The target was the group 1 truncated hemoglobin from Verrucomicrobiae.

Target sequence: MNNEETTLYERIGGEDAITGMLDSFYKKVTTDPELSPYFKNVPMDRLQRMQREFFSSATGGPIKYSGRPLAHVHHPLAISSREFQRFTQHLIETLQEKGIDEQDVLDVIARVNLYADEITNDTTVDG

Starting binder: SHYNAFQAFGFHMTPELQKVFLNPFVNLLLKRYSREGSAVAEGHLRALRNFSIKDLRIIARFLEEDGSPDARKILALVEEVIREKEAQ

Folding the sequences together gives this model.
């Protein structure tokens, strides 16, 4: 059997597309006055590298997420539900603006949704 | 593990924030189904298979609260995925 099936990563345009999406996304976030204060002291080069690793891994790309988020170590952001809704809306809008097919947008959103209710006690958690 | 996904965006994630994230996903499912009907059902099933049963039950609750005919059609897809996962 031919093993050349296209991954979601490849369908959305690979590493270049992920980098461009993240650049556009963080432009939206840093110009949104309700969200921008959360990012003023964040080492953005390191954050974006972690984000590229995560998106590559979540979509089936070759770069693996290391699991050591920089923001968690320095200043985890205590974002409100309303602010997080704005944050997720910016992400969805960025994916749509990049011309990613609607099915692939759904698939990306579903795959970046990796939170479980209780990680440490869930028998399905594989760390 | 699902836990580290939103930490990569730099947020302290809680179960409440997880539910906040799932709501716009449900809205996208409804919006797309409203435009294209059953033609998108297989694509919806594919995306839904990425979720745990716990998240699928939250998604089902959002669809039950919506109650529209499209929400009922999508709810049937969610229930199919839950049944698939329970059979594994």
């Amino acid at each position: 059997m031919n093993n050349e099936e296209t991954t979601l990563y490849e369908r959305i345009g690979g590493e270049d597309a992920i980098t461009g999406m993240l650049d556009s996304f963080y432009k939206k976030v840093t110009t949104d006055p309700e969200l921008s204060p959360y990012f003023k002291n964040v080492p953005m080069d390191r954050l974006q590298r972690m984000q590229r690793e995560f998106f590559s891994s979540a979509t089936g790309g070759p770069i693996k997420y290391s699991g050591r988020p920089l923001a968690h170590v320095h200043h985890p952001l205590a974002i409100s539900s309303r602010e997080f809704q704005r944050f997720t809306q910016h992400l969805i809008e960025t994916l749509q603006e990049k011309g990613i097919d609607e099915q692939d947008v759904l698939d990306v959103i579903a795959r970046v949704n990796l939170y479980a209710d209780e990680i440490t006690n869930d028998t399905t958690v594989d760390g | 593990s699902h836990y580290n996904a939103f930490q990569a965006f730099g947020f302290h994630m809680t179960p409440e924030l997880q539910k906040v994230f799932l709501n716009p996903f449900v809205n996208l499912l409804l919006k797309r189904y409203s435009r294209e009907g059953s033609a998108v059902a297989e694509g919806h099933l594919r995306a839904l298979r990425n979720f745990s049963i716990k998240d699928l039950r939250i998604i089902a609750r959002f669809l039950e609260e919506d109650g529209s005919p499209d929400a009922r059609k999508i709810l049937a897809l969610v229930e199919e995925v839950i049944r698939e996962k329970e059979a594994q």

All structures and effects on binding described here were predicted from computer models, not measured.

## Mutant 1: S1A, L22M, N50D

Together, S1A, L22M and N50D were predicted to hurt binding severely. Binder Asn50 had packed against target Ala110; Asp50 kept that contact and added a salt bridge to target Arg111. Binder positions 1 and 22 had scarcely touched the target, so the contacts did not explain the loss. The starting binder remained the working design.

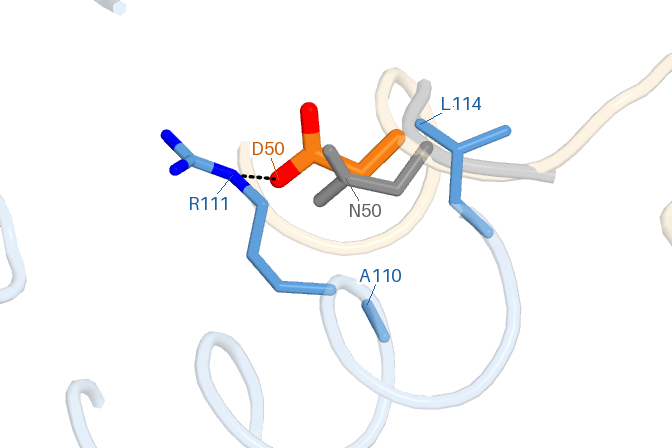
N50D beside target Ala110, Arg111 and Leu114, with the old side chain gray, the new one orange and target residues blue. These views use one predicted model apiece and draw its polar contacts as dashes; only those that persist from model to model count as bonds in the text.

## Mutant 2: F9H, H12L

F9H with H12L made predicted binding much weaker, and no reliable pose emerged. Binder Phe9 had nestled among target Phe25, Gln51, Phe55 and Phe87, while binder His12 made a backbone hydrogen bond to target Leu77. Polar histidine may have suited the largely aromatic pocket poorly, although the two substitutions could not be separated.

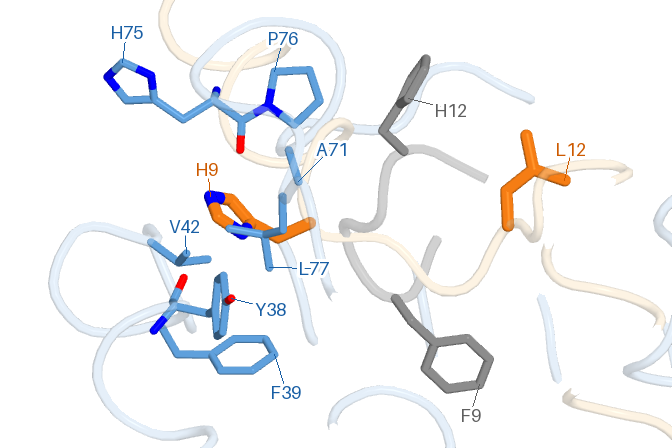
F9H and H12L laid onto the earlier pose, with target Tyr38, Phe39, Pro76 and Leu77.

## Mutant 3: N23Q, N50Q, A76P

N23Q, N50Q and A76P raised a flag for possible affinity loss in the models. Binder Gln50 retained the packing on target Ala110 and added a hydrogen bond to Arg111, while binder positions 23 and 76 stayed clear of the target. Proline may have disturbed the binder's fifth helix, a cost that interface contacts would not reveal.

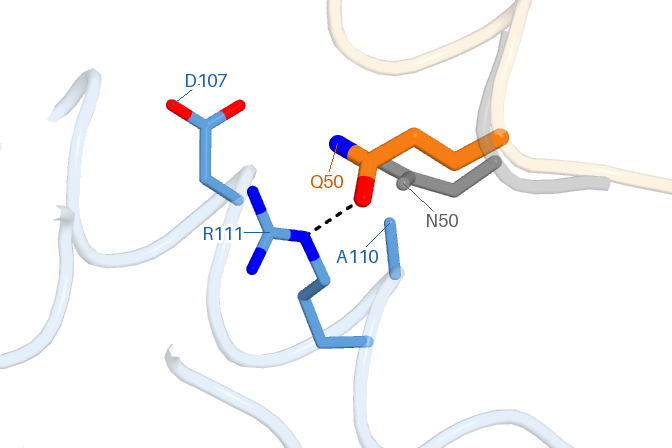
N50Q with target Asp107, Ala110 and Arg111.

## Mutant 4: Y3W, F6Y, F51I

The combination of Y3W, F6Y and F51I was predicted to hurt binding. The pose shifted, and binder residue 3 moved from target Tyr115 to Thr120, while binder Tyr6 preserved the contact with target Phe84. Binder Phe51 had covered target Ala110 and Asn113, but the smaller isoleucine reached only Ala110, which may have contributed.

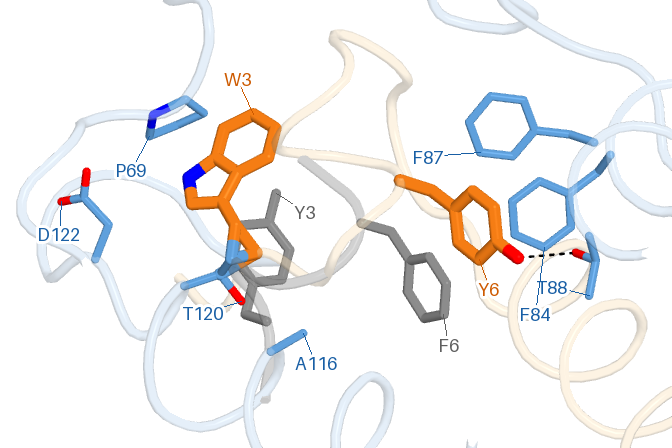
Y3W and F6Y with target Phe84, Phe87 and Thr120.

## Mutant 5: F9Y, L17F

F9Y and L17F made modelled binding far weaker. In an altered pose, binder Tyr9 kept only target Phe87 from its former pocket, perhaps because a hydroxyl is costly to bury. Binder Phe17 added target Ile79 to its contact with Phe84, but binder Met13 left Phe84 and binder Gln18 lost its hydrogen bond to target Asn113.

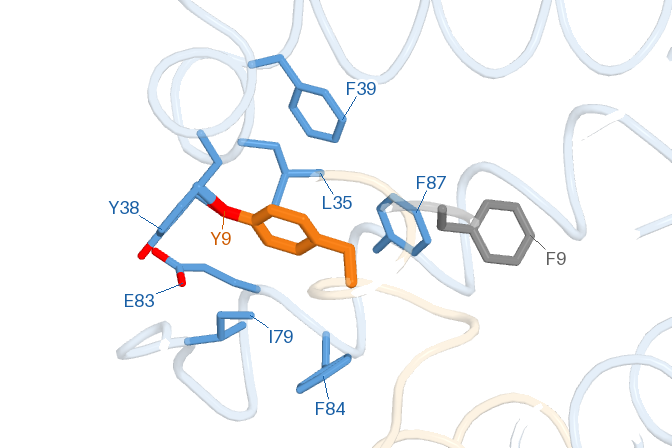
F9Y, with the old binder laid onto the new pose, near target Phe39, Ile79 and Phe87.

## Mutant 6: Q7N, A8N, R35A

For Q7N, A8N and R35A, the prediction pointed to lower affinity. Binder Asn7 only grazed the target, and Asn8 gained a hydrogen bond to target Tyr65. Alanine at binder position 35 removed the salt bridge to target Glu102, which plausibly outweighed that gain.

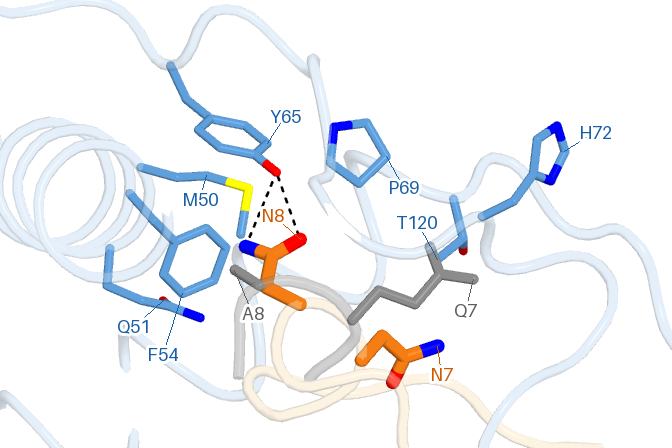
A8N and Q7N with target Gln51, Phe54 and Tyr65.

## Mutant 7: G10F, Q18L

The G10F and Q18L pair hurt predicted binding. Binder Gly10 had made a backbone hydrogen bond to target Leu77; phenylalanine instead lay against target Phe87 and Val112. The pose changed, taking binder Phe6 and Phe11 off target Phe84. Binder Leu18 also lacked the amide that had bonded to target Asn113.

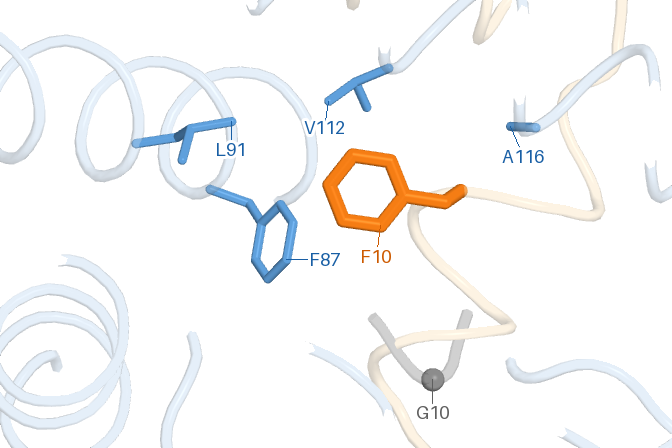
G10F, with the old binder laid onto the new pose, beside target Phe87, Leu91 and Val112.

## Mutant 8: A8T, R35Y

A8T with R35Y made computed binding much weaker, leaving the binder without a dependable placement. Binder Ala8 had only brushed target Leu47, Gln51 and Tyr65, whereas binder Arg35 had paired with target Glu102. Loss of that positive charge was a possible cause, as was placing branched threonine in the first helix.

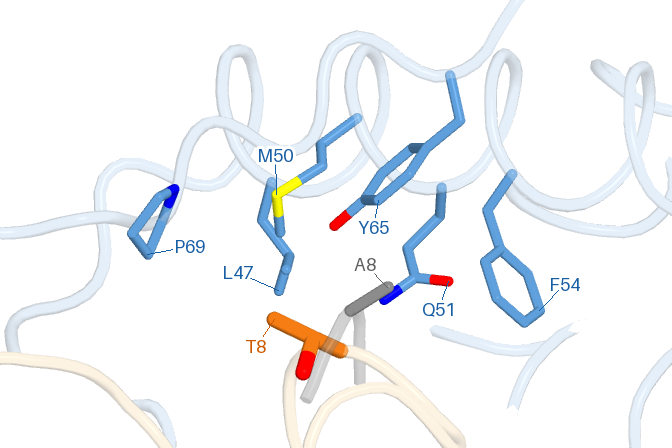
A8T with target Leu47, Gln51 and Tyr65.

## Mutant 9: L29F, K54H, D55L

L29F, K54H and D55L drew a warning of a large predicted affinity loss, with no trustworthy pose. Binder Leu29 had rested on target Leu106, and Lys54 had no lasting contact. Binder Asp55 had hydrogen-bonded to target Asn113 while lying near the like-charged Asp117. Leucine removed that charge but may have been too nonpolar for the site.

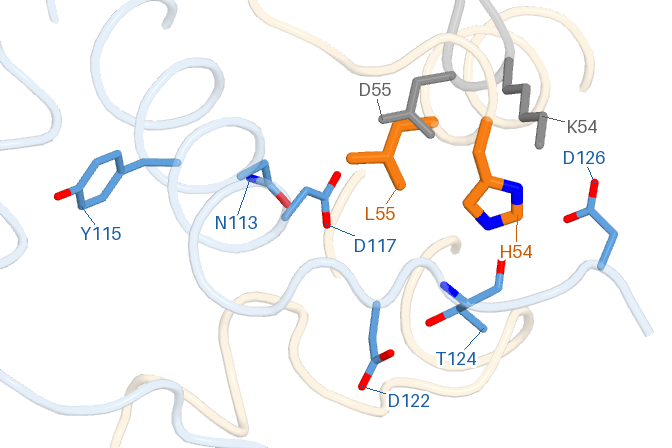
D55L and K54H with target Asn113, Tyr115 and Asp117.

## Mutant 10: F6T, M13T, L28I

The F6T, M13T and L28I substitutions were predicted to hurt binding badly. Binder Phe6 and Met13 had both packed against target Phe84, and neither threonine did so. Binder Phe9 also lost target Phe25, while binder Ile28 preserved contacts with target Ile92 and Leu106. Short, polar side chains probably covered the aromatic surface poorly.

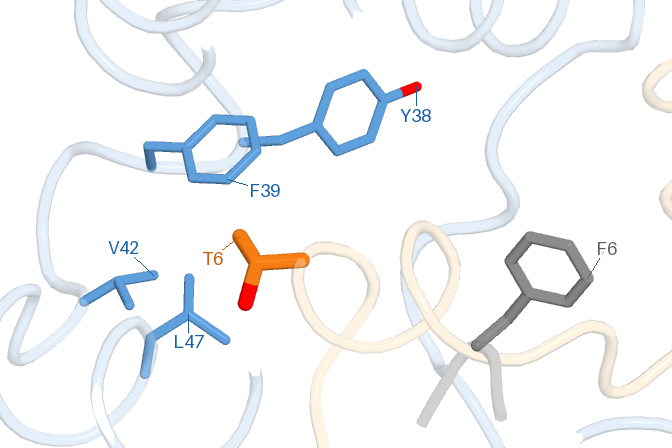
F6T, with the old binder laid onto the new pose, near target Tyr38, Phe39 and Leu47.

## Mutant 11: S1N, L29F, E36N

S1N, L29F and E36N made predicted binding weaker. Binder residue 1 remained peripheral, and Asn36 removed a negative charge near target Glu102. Binder Phe29 still met target Leu106, but binder Arg32 no longer did, suggesting that the larger ring crowded it.

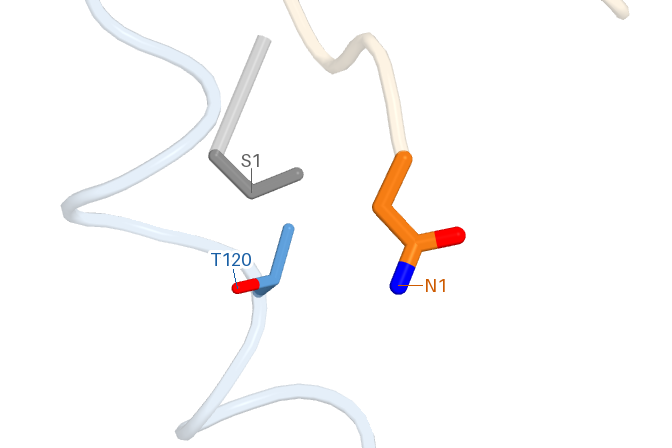
S1N, with the old binder laid onto the new pose, near target Thr120.

## Mutant 12: G10F, H44Q

G10F with H44Q signalled a likely drop in modelled affinity. Binder position 44 barely met the target with either side chain. Binder Phe10 traded the backbone bond to target Leu77 for packing on Phe55, Phe87, Leu91 and Val112. As in mutant 7, binder Phe6 and Phe11 left target Phe84, implying that the added ring displaced useful contacts.

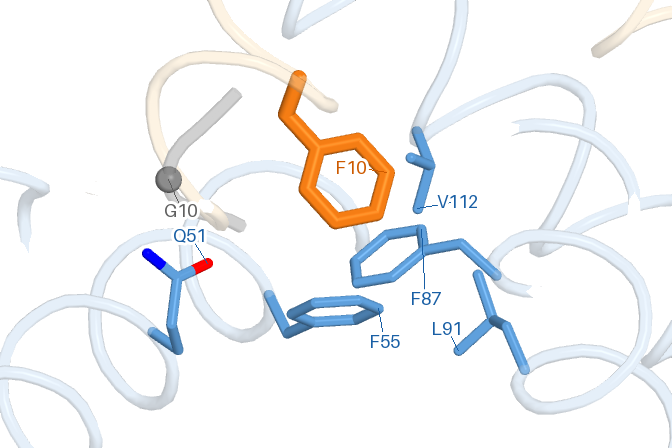
G10F, with the old binder laid onto the new pose, among target Phe55, Phe87, Leu91 and Val112.

## Mutant 13: A8Y, F9L, F21W

Together, A8Y, F9L and F21W were predicted to help binding. Binder Phe21 had packed against target Phe84, Thr88, Ile109 and Asn113. Tryptophan kept these, extended to Leu91 and Val112, and hydrogen-bonded to Asn113, as suited a large ring bearing an NH donor. In the shifted pose, binder Tyr8 grazed target Val73, and binder Leu9 retained only target Phe87. Trp21 was a plausible source of the gain, although it was never tested alone. This mutant became the working design.

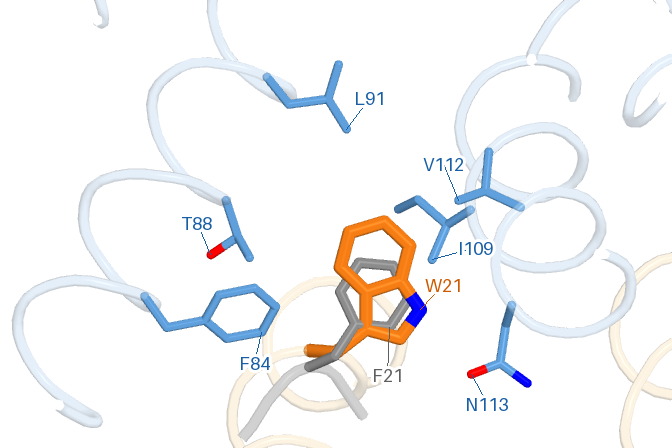
F21W with target Phe84, Thr88, Leu91, Ile109, Val112 and Asn113.

## Mutant 14: F6I, L22Y, R32N

F6I, L22Y and R32N made predicted binding far weaker than in the new working design, and the pose became uncertain. Binder Phe6 and Leu22 had made only light contacts in that model. Binder Arg32, however, had lain across target Glu102, Gln103 and Leu106, salt-bridging the first and hydrogen-bonding the second. Short, neutral asparagine was unlikely to replace it.

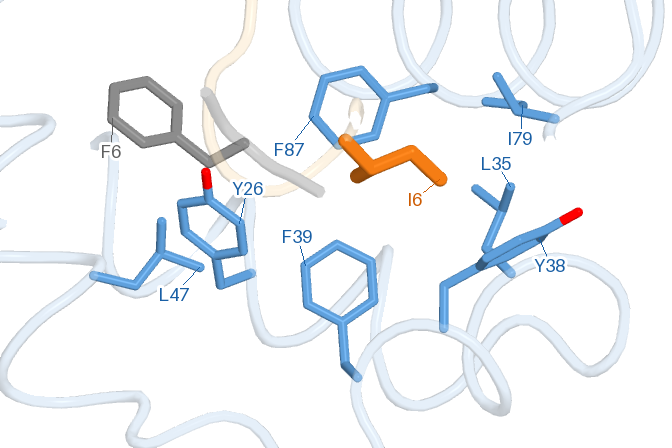
F6I with target Tyr26, Phe39, Leu47 and Phe87.

## Mutant 15: L17F, R32E, R35Q

For L17F, R32E and R35Q, the models flagged a steep affinity loss and found no convincing pose. Binder Leu17 had packed on target Phe84, and both arginines had paired with target Glu102. Removing their positive charges and introducing a negative one probably turned attraction into repulsion, though bulkier Phe17 may also have mattered.

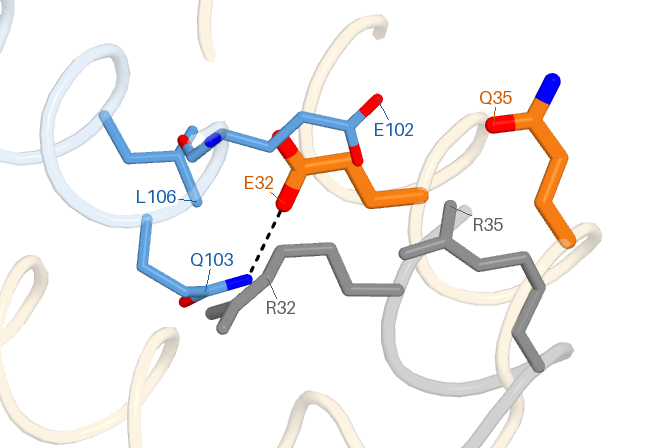
R32E and R35Q with target Glu102, Gln103 and Leu106.

## Mutant 16: S52R, D55N

The S52R and D55N pair helped predicted binding. Binder Ser52 had made no persistent contact, whereas arginine reached target Leu114 and Asp117. Binder Asn55 gave up the hydrogen bond to target Asn113 but removed the like charge beside Asp117. Both substitutions plausibly suited this acidic site. The hydrogen bond from binder Trp21 also moved from target Asn113 to the Ile109 backbone. This mutant became the working design.

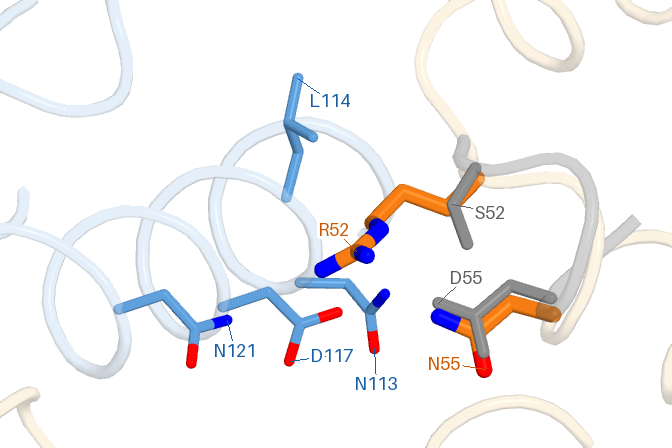
D55N and S52R with target Asn113, Leu114 and Asp117.

## Mutant 17: L17M, Q18R

L17M with Q18R made modelled binding weaker. Binder Met17 still packed on target Phe84, and binder Arg18 kept the hydrogen bond to target Asn113 while adding a salt bridge to Asp117. However, the pose moved and binder Tyr3 lost its bonds to target Tyr65 and Gly67, which may have outweighed the new ion pair.

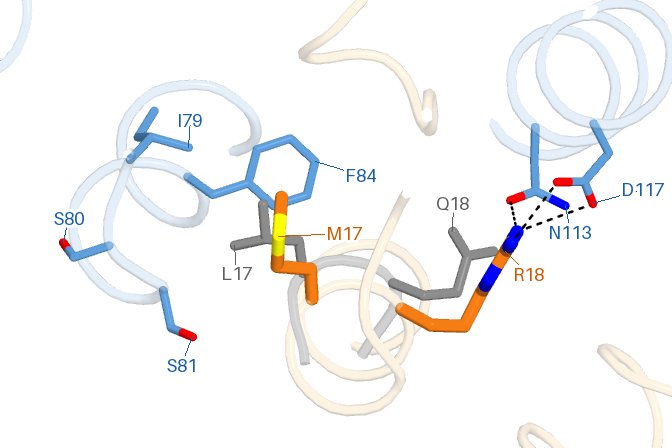
L17M and Q18R with target Phe84, Asn113 and Asp117.

## What the target favored

The best design was mutant 16, which carried A8Y, F9L, F21W, S52R and D55N. It had a confidently modelled interface and was predicted to bind far better than the starting binder.

Final binder: SHYNAFQYLGFHMTPELQKVWLNPFVNLLLKRYSREGSAVAEGHLRALRNFRIKNLRIIARFLEEDGSPDARKILALVEEVIREKEAQ

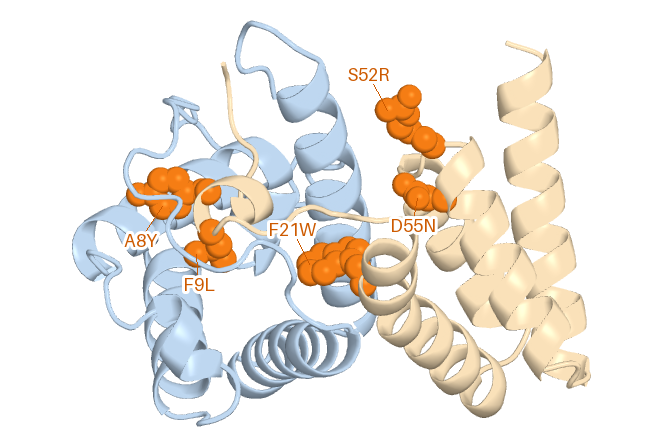
The final complex, with the target pale blue, the binder pale orange and the substituted side chains as orange spheres.

The predictions favored large nonpolar side chains around target Phe84, supplied by binder Phe6, Phe11, Met13, Leu17, Val20 and Trp21. Binder Phe25, Leu28, Leu29 and Ala47 covered target Leu106. In the final model, binder Tyr8 and Leu9 packed against target Leu47, although placement of this N-terminal segment varied between models.

Charge appeared to matter at the acidic sites. The favored arrangement set binder Arg32 and Arg35 against target Glu102, and binder Arg52 and neutral Asn55 near target Asp117. Binder Gln18 and Asn50 provided amides for hydrogen bonds to target Asn113 and Arg111.

With the caution that every mutant combined substitutions, the predictions argued against replacing binder Arg32 or Arg35, putting phenylalanine at binder positions 10, 17 or 29, or placing polar groups at positions 6, 9 or 13. An added salt bridge or aromatic contact was not enough by itself, and such additions often came at the expense of existing contacts.